# Fitting a nanobody to a Vibrio cystatin domain

The surface this nanobody covered had a helix on one side, an exposed strand on the other, and loops around the rim. It belonged to a cystatin domain-containing protein from Vibrio, and it mixed hydrophobic side chains with charged ones, notably several glutamates.

Target sequence: MKKLLAVAALATLSLAGCATQSEPKQATSPICQNKMLAGGWQVAEMTPEVEKAVATLMDRMNTASPLKQVNEVRSQVVNGTNYAIEIELENGEIWHAIVYRNIRGDYMIDSVAKQGKLCS

Starting nanobody: QVQLQESGGGLVQAGGSLRLSCAASGFISILARDGWYRQAPGKEREFVAWIGAFDGTKYADSVKGRFTISRDNAKNTVYLQMNSLKPEDTAVYYCARTTPGYGGTIDYWGQGTQVTVSS

Predicted complex (target, then binder):
């Protein structure tokens, strides 16, 4: 009597090879590099242009909660300027988004603001 | 520098009205939030109303429906219209401006204006 077949059940567990594919782990973003890269992202000063980028983000968010503070802004020079913004609302929520300012000074948001920190 | 100057306080009979003004000097953050606070003798300073950079308003329950906060951006001035005044509204009223900075806020306070409501 040989019961050698009990080991075959282990081969079927490999069918769940994508079971951990819920979300890719958040990788280090170029936006979040601590070193200045040529043409890369840099910590932005709180200037009138940065404030207008924050105001643009707040205007586009569907929230009744007022702005509490600006946690971080990073900028990237392109044909214009990208601002990566992290804000905190009075209700304790943290949101981030990218706001684009073209060379004429028009402010635009292409994507929906995301809840959570800009950089881990 | 930001300086805040309150005006419009005084003595008024119960049921009357007053309009407080808070003139701010200097160019200020477009993200600023403006508010009114009050302090009666022997009590802690308490919130009255604020107006945010993005048109939001909030009122203390004790003044809701009687007080209205508004702002004239061209004059850099914040107003508190106080109607149906009661003796318990007697206090020094302070205006305050809160500007967001990185990781925090910067608060500016006026010197206060006395409001006295007699019965």

All structures and outcomes here were computed by prediction, and none was measured in an assay. Each variant was made from the best design so far, called the reference, and compared with it. Residues are numbered sequentially along each chain, without an antibody numbering scheme.

## The helix and its neighbouring strand

Under the Ile30Lys variant, interaction with the target was predicted to be disfavoured. In the binder's first binding loop, CDR1, Ile30 had rested against Glu51 and Lys52 of the target helix, with a backbone hydrogen bond to Glu51. The lysine variant could not be placed reliably, so lost packing and repulsion from the target's Lys52 were only possible explanations.

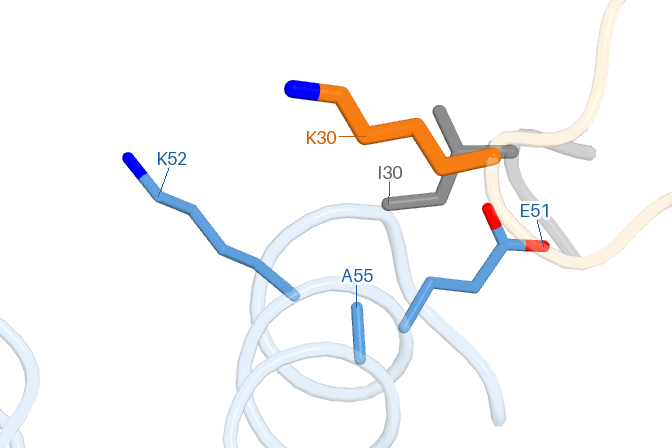
Ile30Lys, with the old side chain in gray, the new one in orange, and target residues Glu51, Lys52 and Ala55 in blue. Only one of the repeated predictions is pictured each time, with dashes for its possible hydrogen bonds; the discussion ignores those that don't recur across predictions.

For Gly104Tyr, in CDR3, predicted binding improved, and this variant became the reference. Both residues only grazed the target's Gln69, although the binder's Phe54 gained a contact with target Leu67. The local contacts did not explain the gain; perhaps replacing a flexible glycine steadied the loop.

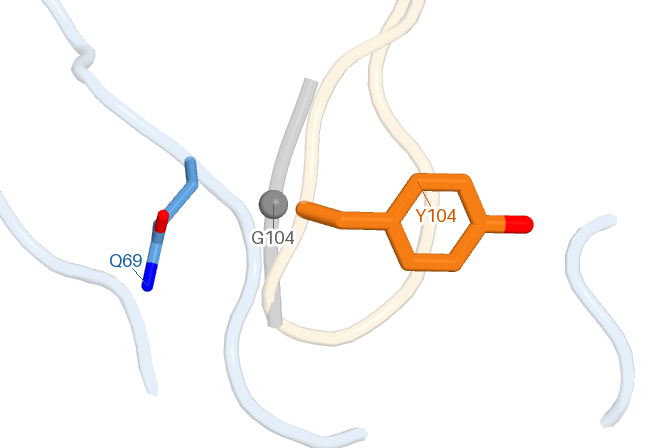
Gly104Tyr beside the target's Gln69.

Phe54His likely made the binder neither tighter nor looser. The CDR2 phenylalanine had leaned on the target's Ala55, Met58 and Leu67, whereas the more polar histidine just brushed Asp59. Phe54 stayed, though its hydrophobic contacts seemed dispensable.

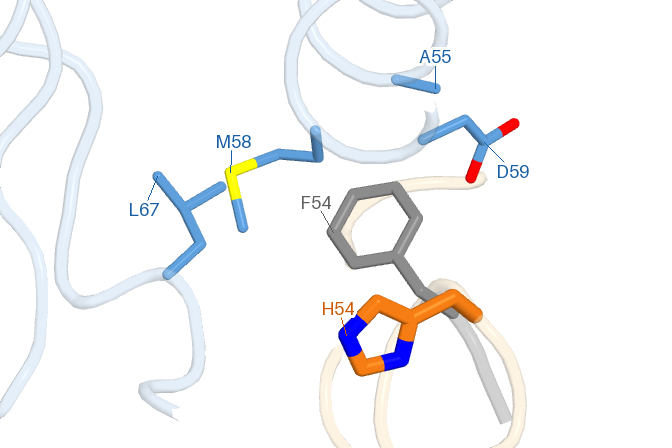
Phe54His with target residues Ala55, Met58, Asp59 and Leu67.

With Leu31Tyr, the modelled interaction was strongly disfavoured. Leu31 of CDR1 had nestled among Glu51, Val54 and Ala55 on the target helix, and the variant yielded no trustworthy arrangement of the complex. A long, rigid aromatic side chain was probably too much for that space.

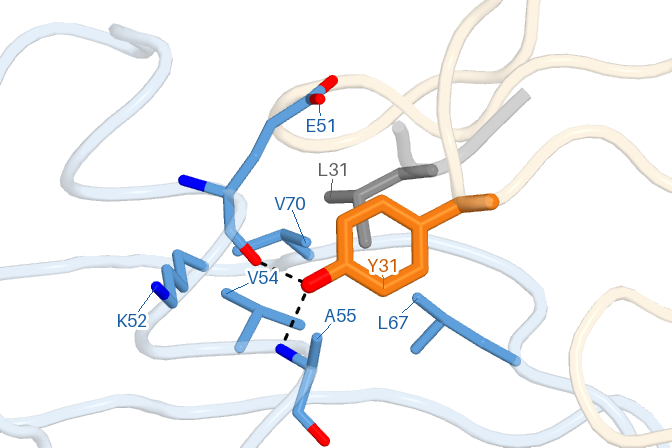
Leu31Tyr among target residues Glu51, Lys52, Val54, Ala55, Leu67 and Val70.

## The strand and the surrounding loops

Tyr102Gln left predicted binding about unchanged, so the reference stood. The CDR3 tyrosine had spread across the target's Ala44, Glu45, Met46, Val70, Glu72 and Val73, hydrogen bonding to the Ala44 backbone. Glutamine kept that bond and added one to the Val73 backbone, but lay against only Glu72 and Val73. The polar gain may have offset the lost packing.

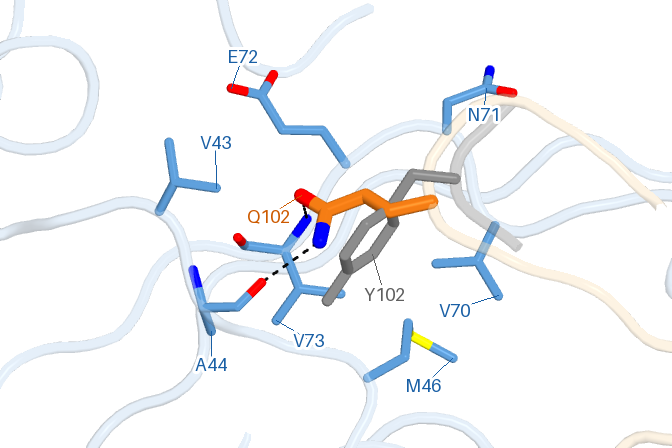
Tyr102Gln with target residues including Ala44, Met46, Val70, Glu72 and Val73.

Trp50Val was expected to bind about as tightly as the reference and was not kept. Shrinking this CDR2 residue removed its contact with the target's Pro66, while the binder's Tyr102 picked up target Asn71. Aromatic rings often sit well against proline, but this pairing did not appear essential.

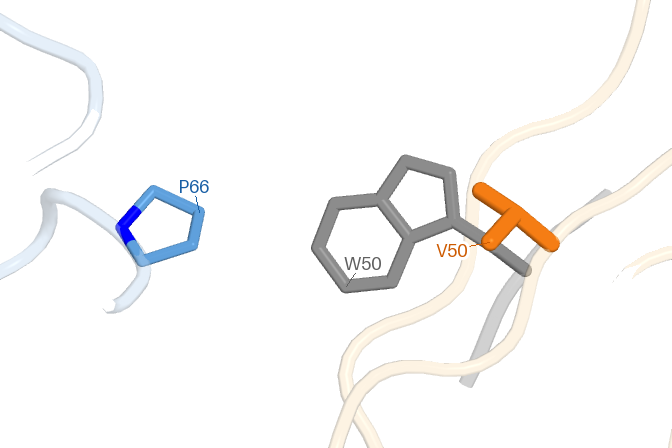
Trp50Val beside the target's Pro66.

Under Tyr104Thr, the computed interaction was essentially unaffected, and tyrosine remained. Threonine skimmed the target's Gln69 just as lightly, and the binder's Phe27 gained a contact with target Glu51. That such different side chains performed alike suggested that the earlier benefit came from losing glycine.

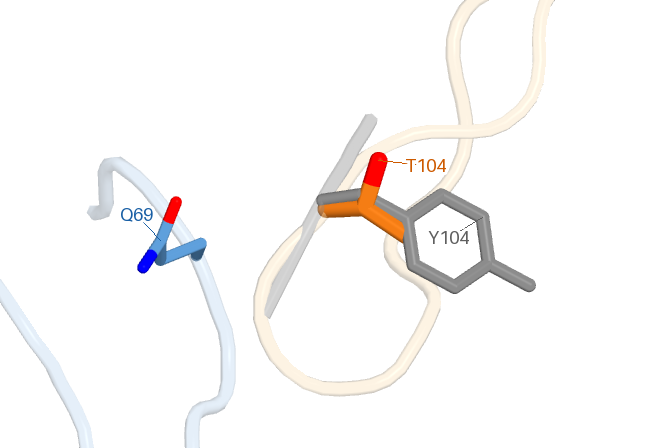
Tyr104Thr beside the target's Gln69.

For Tyr102Leu, predicted binding improved greatly, giving a new reference. Leucine gave up the hydrogen bond and the contacts with target Ala44 and Val73, but retained Glu45, Met46, Val70 and Glu72. Elsewhere, the binder's Arg33 now met target Pro66, and its Pro100 met target Leu67 and Lys68. A compact hydrophobic side chain plausibly suited the methionine and valine while letting the rest of the binder settle closer.

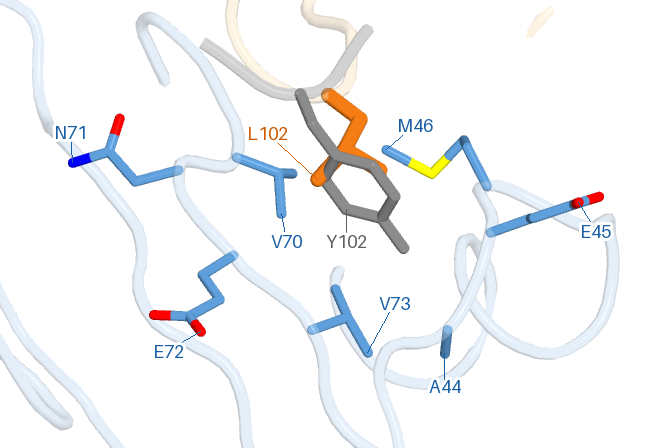
Tyr102Leu with target residues Ala44 to Met46 and Val70 to Val73.

## Hydrogen bonds and packing in CDR1 and CDR3

Ser29Arg likely made the binder much looser. In CDR1, serine's hydrogen bond to the target's Glu51 became a salt bridge, while the binder's Pro100 lost touch with target Lys68. The charges matched, but accommodating a long arginine where a short serine already reached may have disturbed the wider fit.

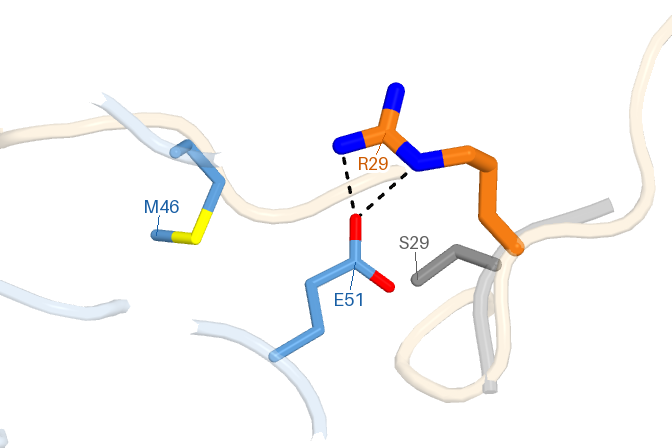
Ser29Arg with the target's Met46 and Glu51.

With Gly101Leu, the interaction was predicted to be largely unaffected, and glycine stayed. Either residue at this CDR3 position formed a backbone hydrogen bond with the backbone of target Val70. Such a bond needs no particular side chain, which could explain the indifference.

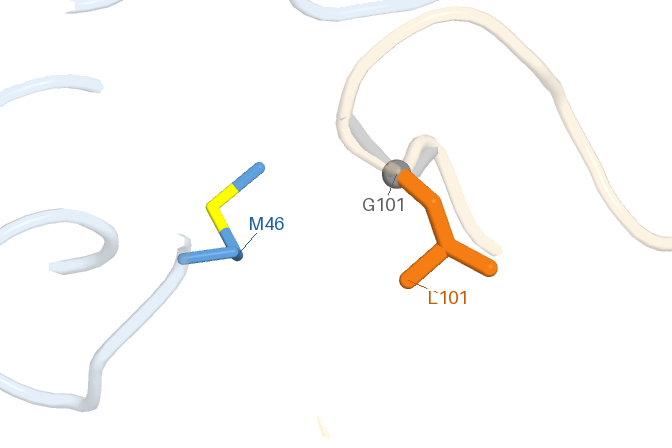
Gly101Leu near the target's Met46.

Thr105Ser weakened predicted binding relative to the reference. The CDR3 threonine had hydrogen bonded to the backbone of target Lys68, whereas serine made only glancing contact with Lys68 and Gln69. Both carry a hydroxyl, so threonine's extra methyl group may have helped to aim it.

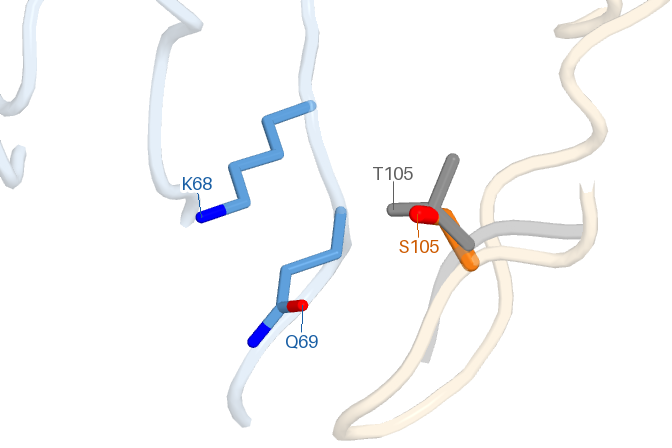
Thr105Ser with the target's Lys68 and Gln69.

Thr105Arg was also expected to give a looser binder. Arginine traded the bond to the target's Lys68 backbone for a salt bridge with Glu90, and the binder's Pro100 parted from target Lys68. Both replacements for threonine had lost the same hydrogen bond, suggesting that it mattered more than a new charge pair.

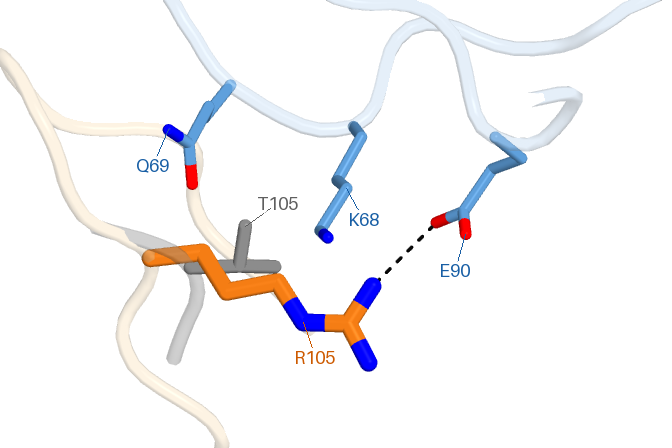
Thr105Arg with the target's Lys68, Gln69 and Glu90.

Under Leu102Phe, the modelled interaction was heavily disfavoured. The ring regained target Ala44 and Val73, but the binder shifted. Its Trp50 reached target Glu90, while its Arg33 and Pro100 lost the contacts with target Pro66, Leu67 and Lys68 that had arrived with leucine. Like tyrosine, phenylalanine touched more of the target locally, apparently at the expense of the fit elsewhere.

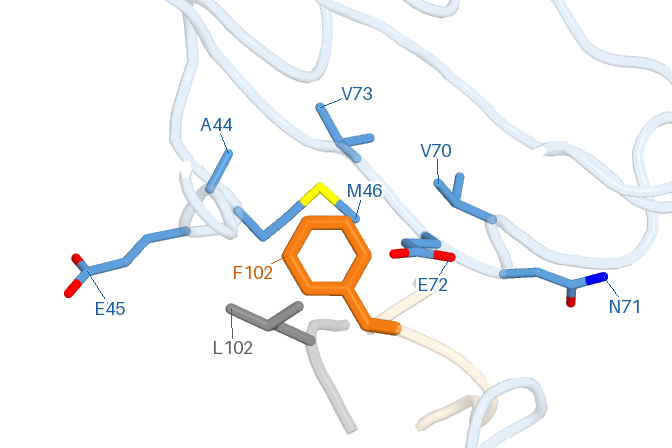
Leu102Phe, with the old binder laid onto the new pose, beside target residues Ala44 to Met46 and Val70 to Val73.

## Around CDR2 and the flanks of CDR3

For Ala53Leu, computed binding improved, and the change was carried forward. Alanine at this CDR2 position had made no consistent contact, whereas leucine reached Met58 on the target helix. The binder's neighbouring Phe54 moved from target Met58 to Asp59. Leucine probably offered the methionine a better-placed hydrophobic partner.

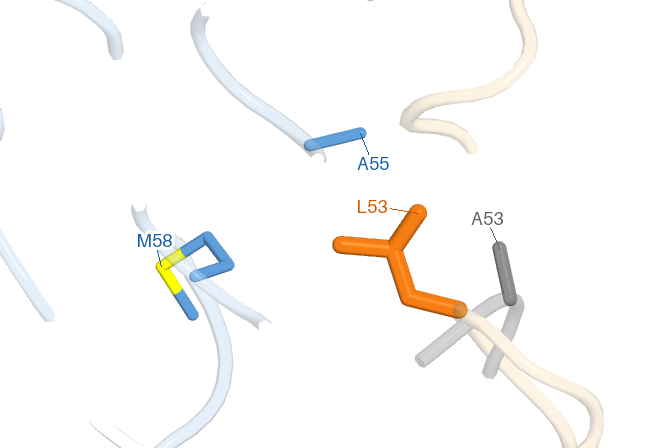
Ala53Leu with the target's Ala55 and Met58.

Gly101Leu, tried again on this new reference, likely made binding neither tighter nor looser and was left out. The backbone bond to target Val70 persisted, and the binder's Leu102 lost its contact with target Glu45 at no evident cost.

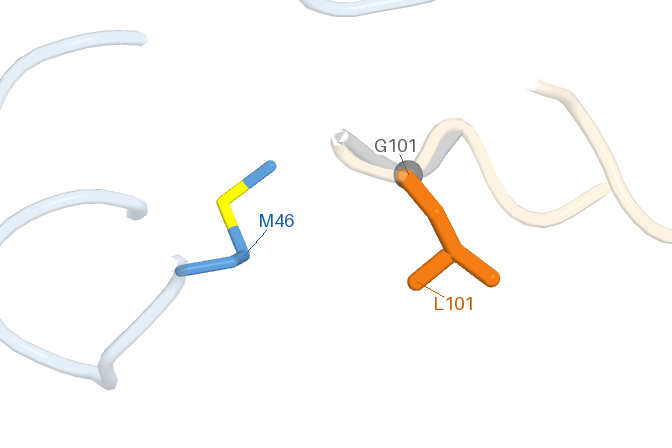
Gly101Leu beside the target's Met46.

With Thr98Arg, the predicted interaction was about the same, so threonine remained. This CDR3 position had no lasting contact until arginine formed a salt bridge with the target's Glu90. That glutamate already had a partner in the binder's Arg33, which may have left little to gain.

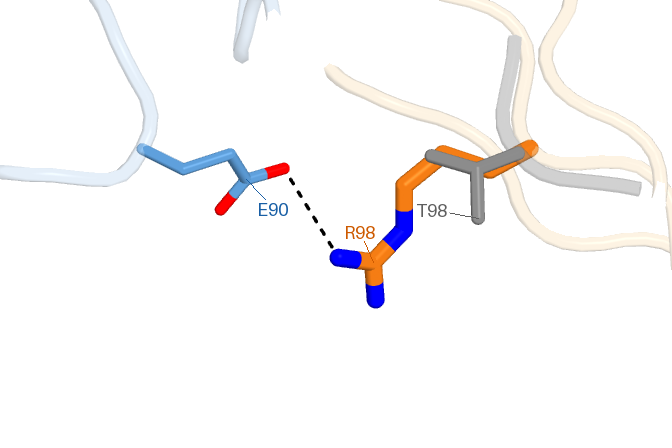
Thr98Arg beside the target's Glu90.

Gly56Lys left modelled binding essentially unchanged and was not adopted. The CDR2 glycine had not engaged the target steadily, while lysine hydrogen bonded to target Asn62. Restraining a flexible side chain and displacing water may have cost as much as the bond returned.

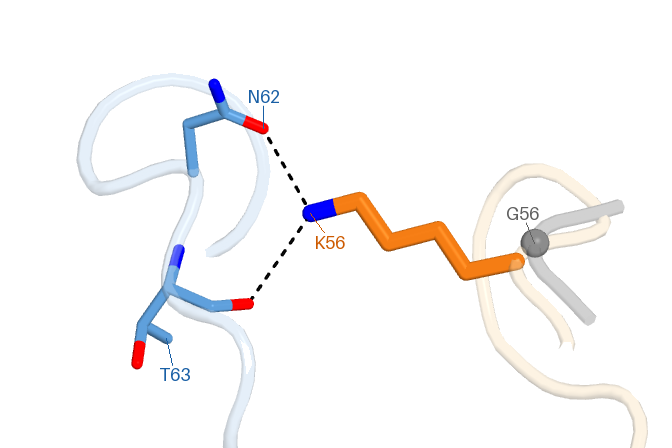
Gly56Lys with the target's Asn62 and Thr63.

Asp107Thr was expected to neither tighten nor loosen binding, and the reference stood. Neither side chain at this CDR3 position held a contact with the target, so removing the charge probably mattered little. The binder's Leu102 again slipped away from target Glu45.

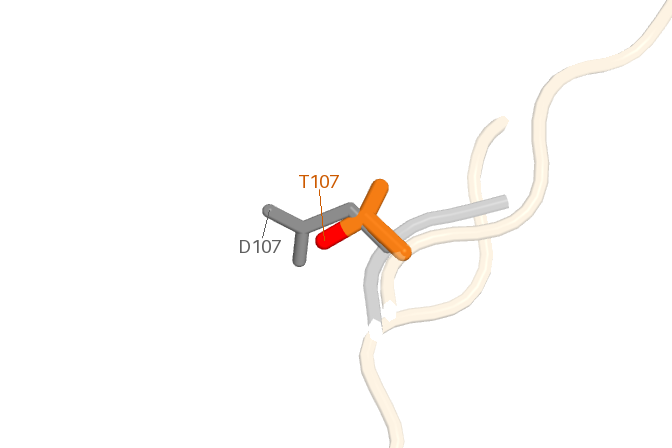
Asp107Thr, with no target residue close enough to be drawn.

## The whole interface

The best design was Gly104Tyr + Tyr102Leu + Ala53Leu. It was predicted to bind far better than the starting nanobody, with a confidently modelled interface.

Final sequence: QVQLQESGGGLVQAGGSLRLSCAASGFISILARDGWYRQAPGKEREFVAWIGLFDGTKYADSVKGRFTISRDNAKNTVYLQMNSLKPEDTAVYYCARTTPGLGYTIDYWGQGTQVTVSS

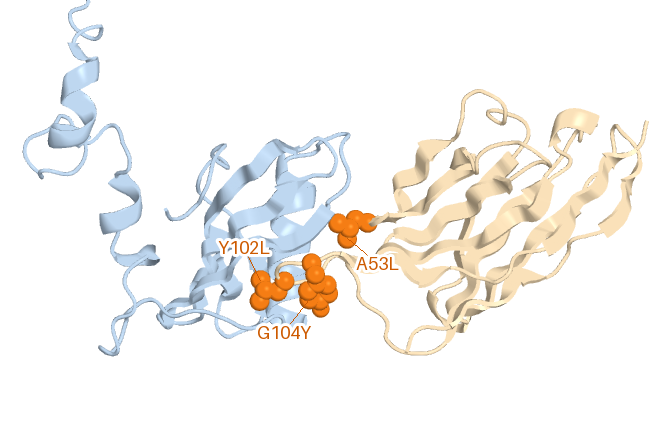
The final complex, with the target in pale blue, the binder in pale orange, and side chains that differ from the start as orange spheres.

Against this target, the predictions favoured medium-sized aliphatic side chains at the main packing sites. The binder's Ile30, Leu31 and Leu53 covered the helix, and its Leu102 sat against target Met46 and Val70. Binder position 104 did better with tyrosine than with glycine, and threonine served about equally well.

They also favoured keeping short polar links, from the binder's Ser29 to target Glu51 and from its Thr105 to the backbone of target Lys68. The backbones of binder residues 101 and 103 held target Val70, and the binder's Arg33, never varied, paired with target Glu90. Binder positions 50, 54, 56, 98, 101 and 107 tolerated the changes tried without benefiting.

The predictions argued against tyrosine at binder position 31, aromatic rings at 102, lysine at 30, arginine at 29 or 105, and serine at 105. None of the added salt bridges improved predicted binding. The favoured binder filled the hydrophobic patches without crowding them and kept its hydrogen bonds to the target's strand.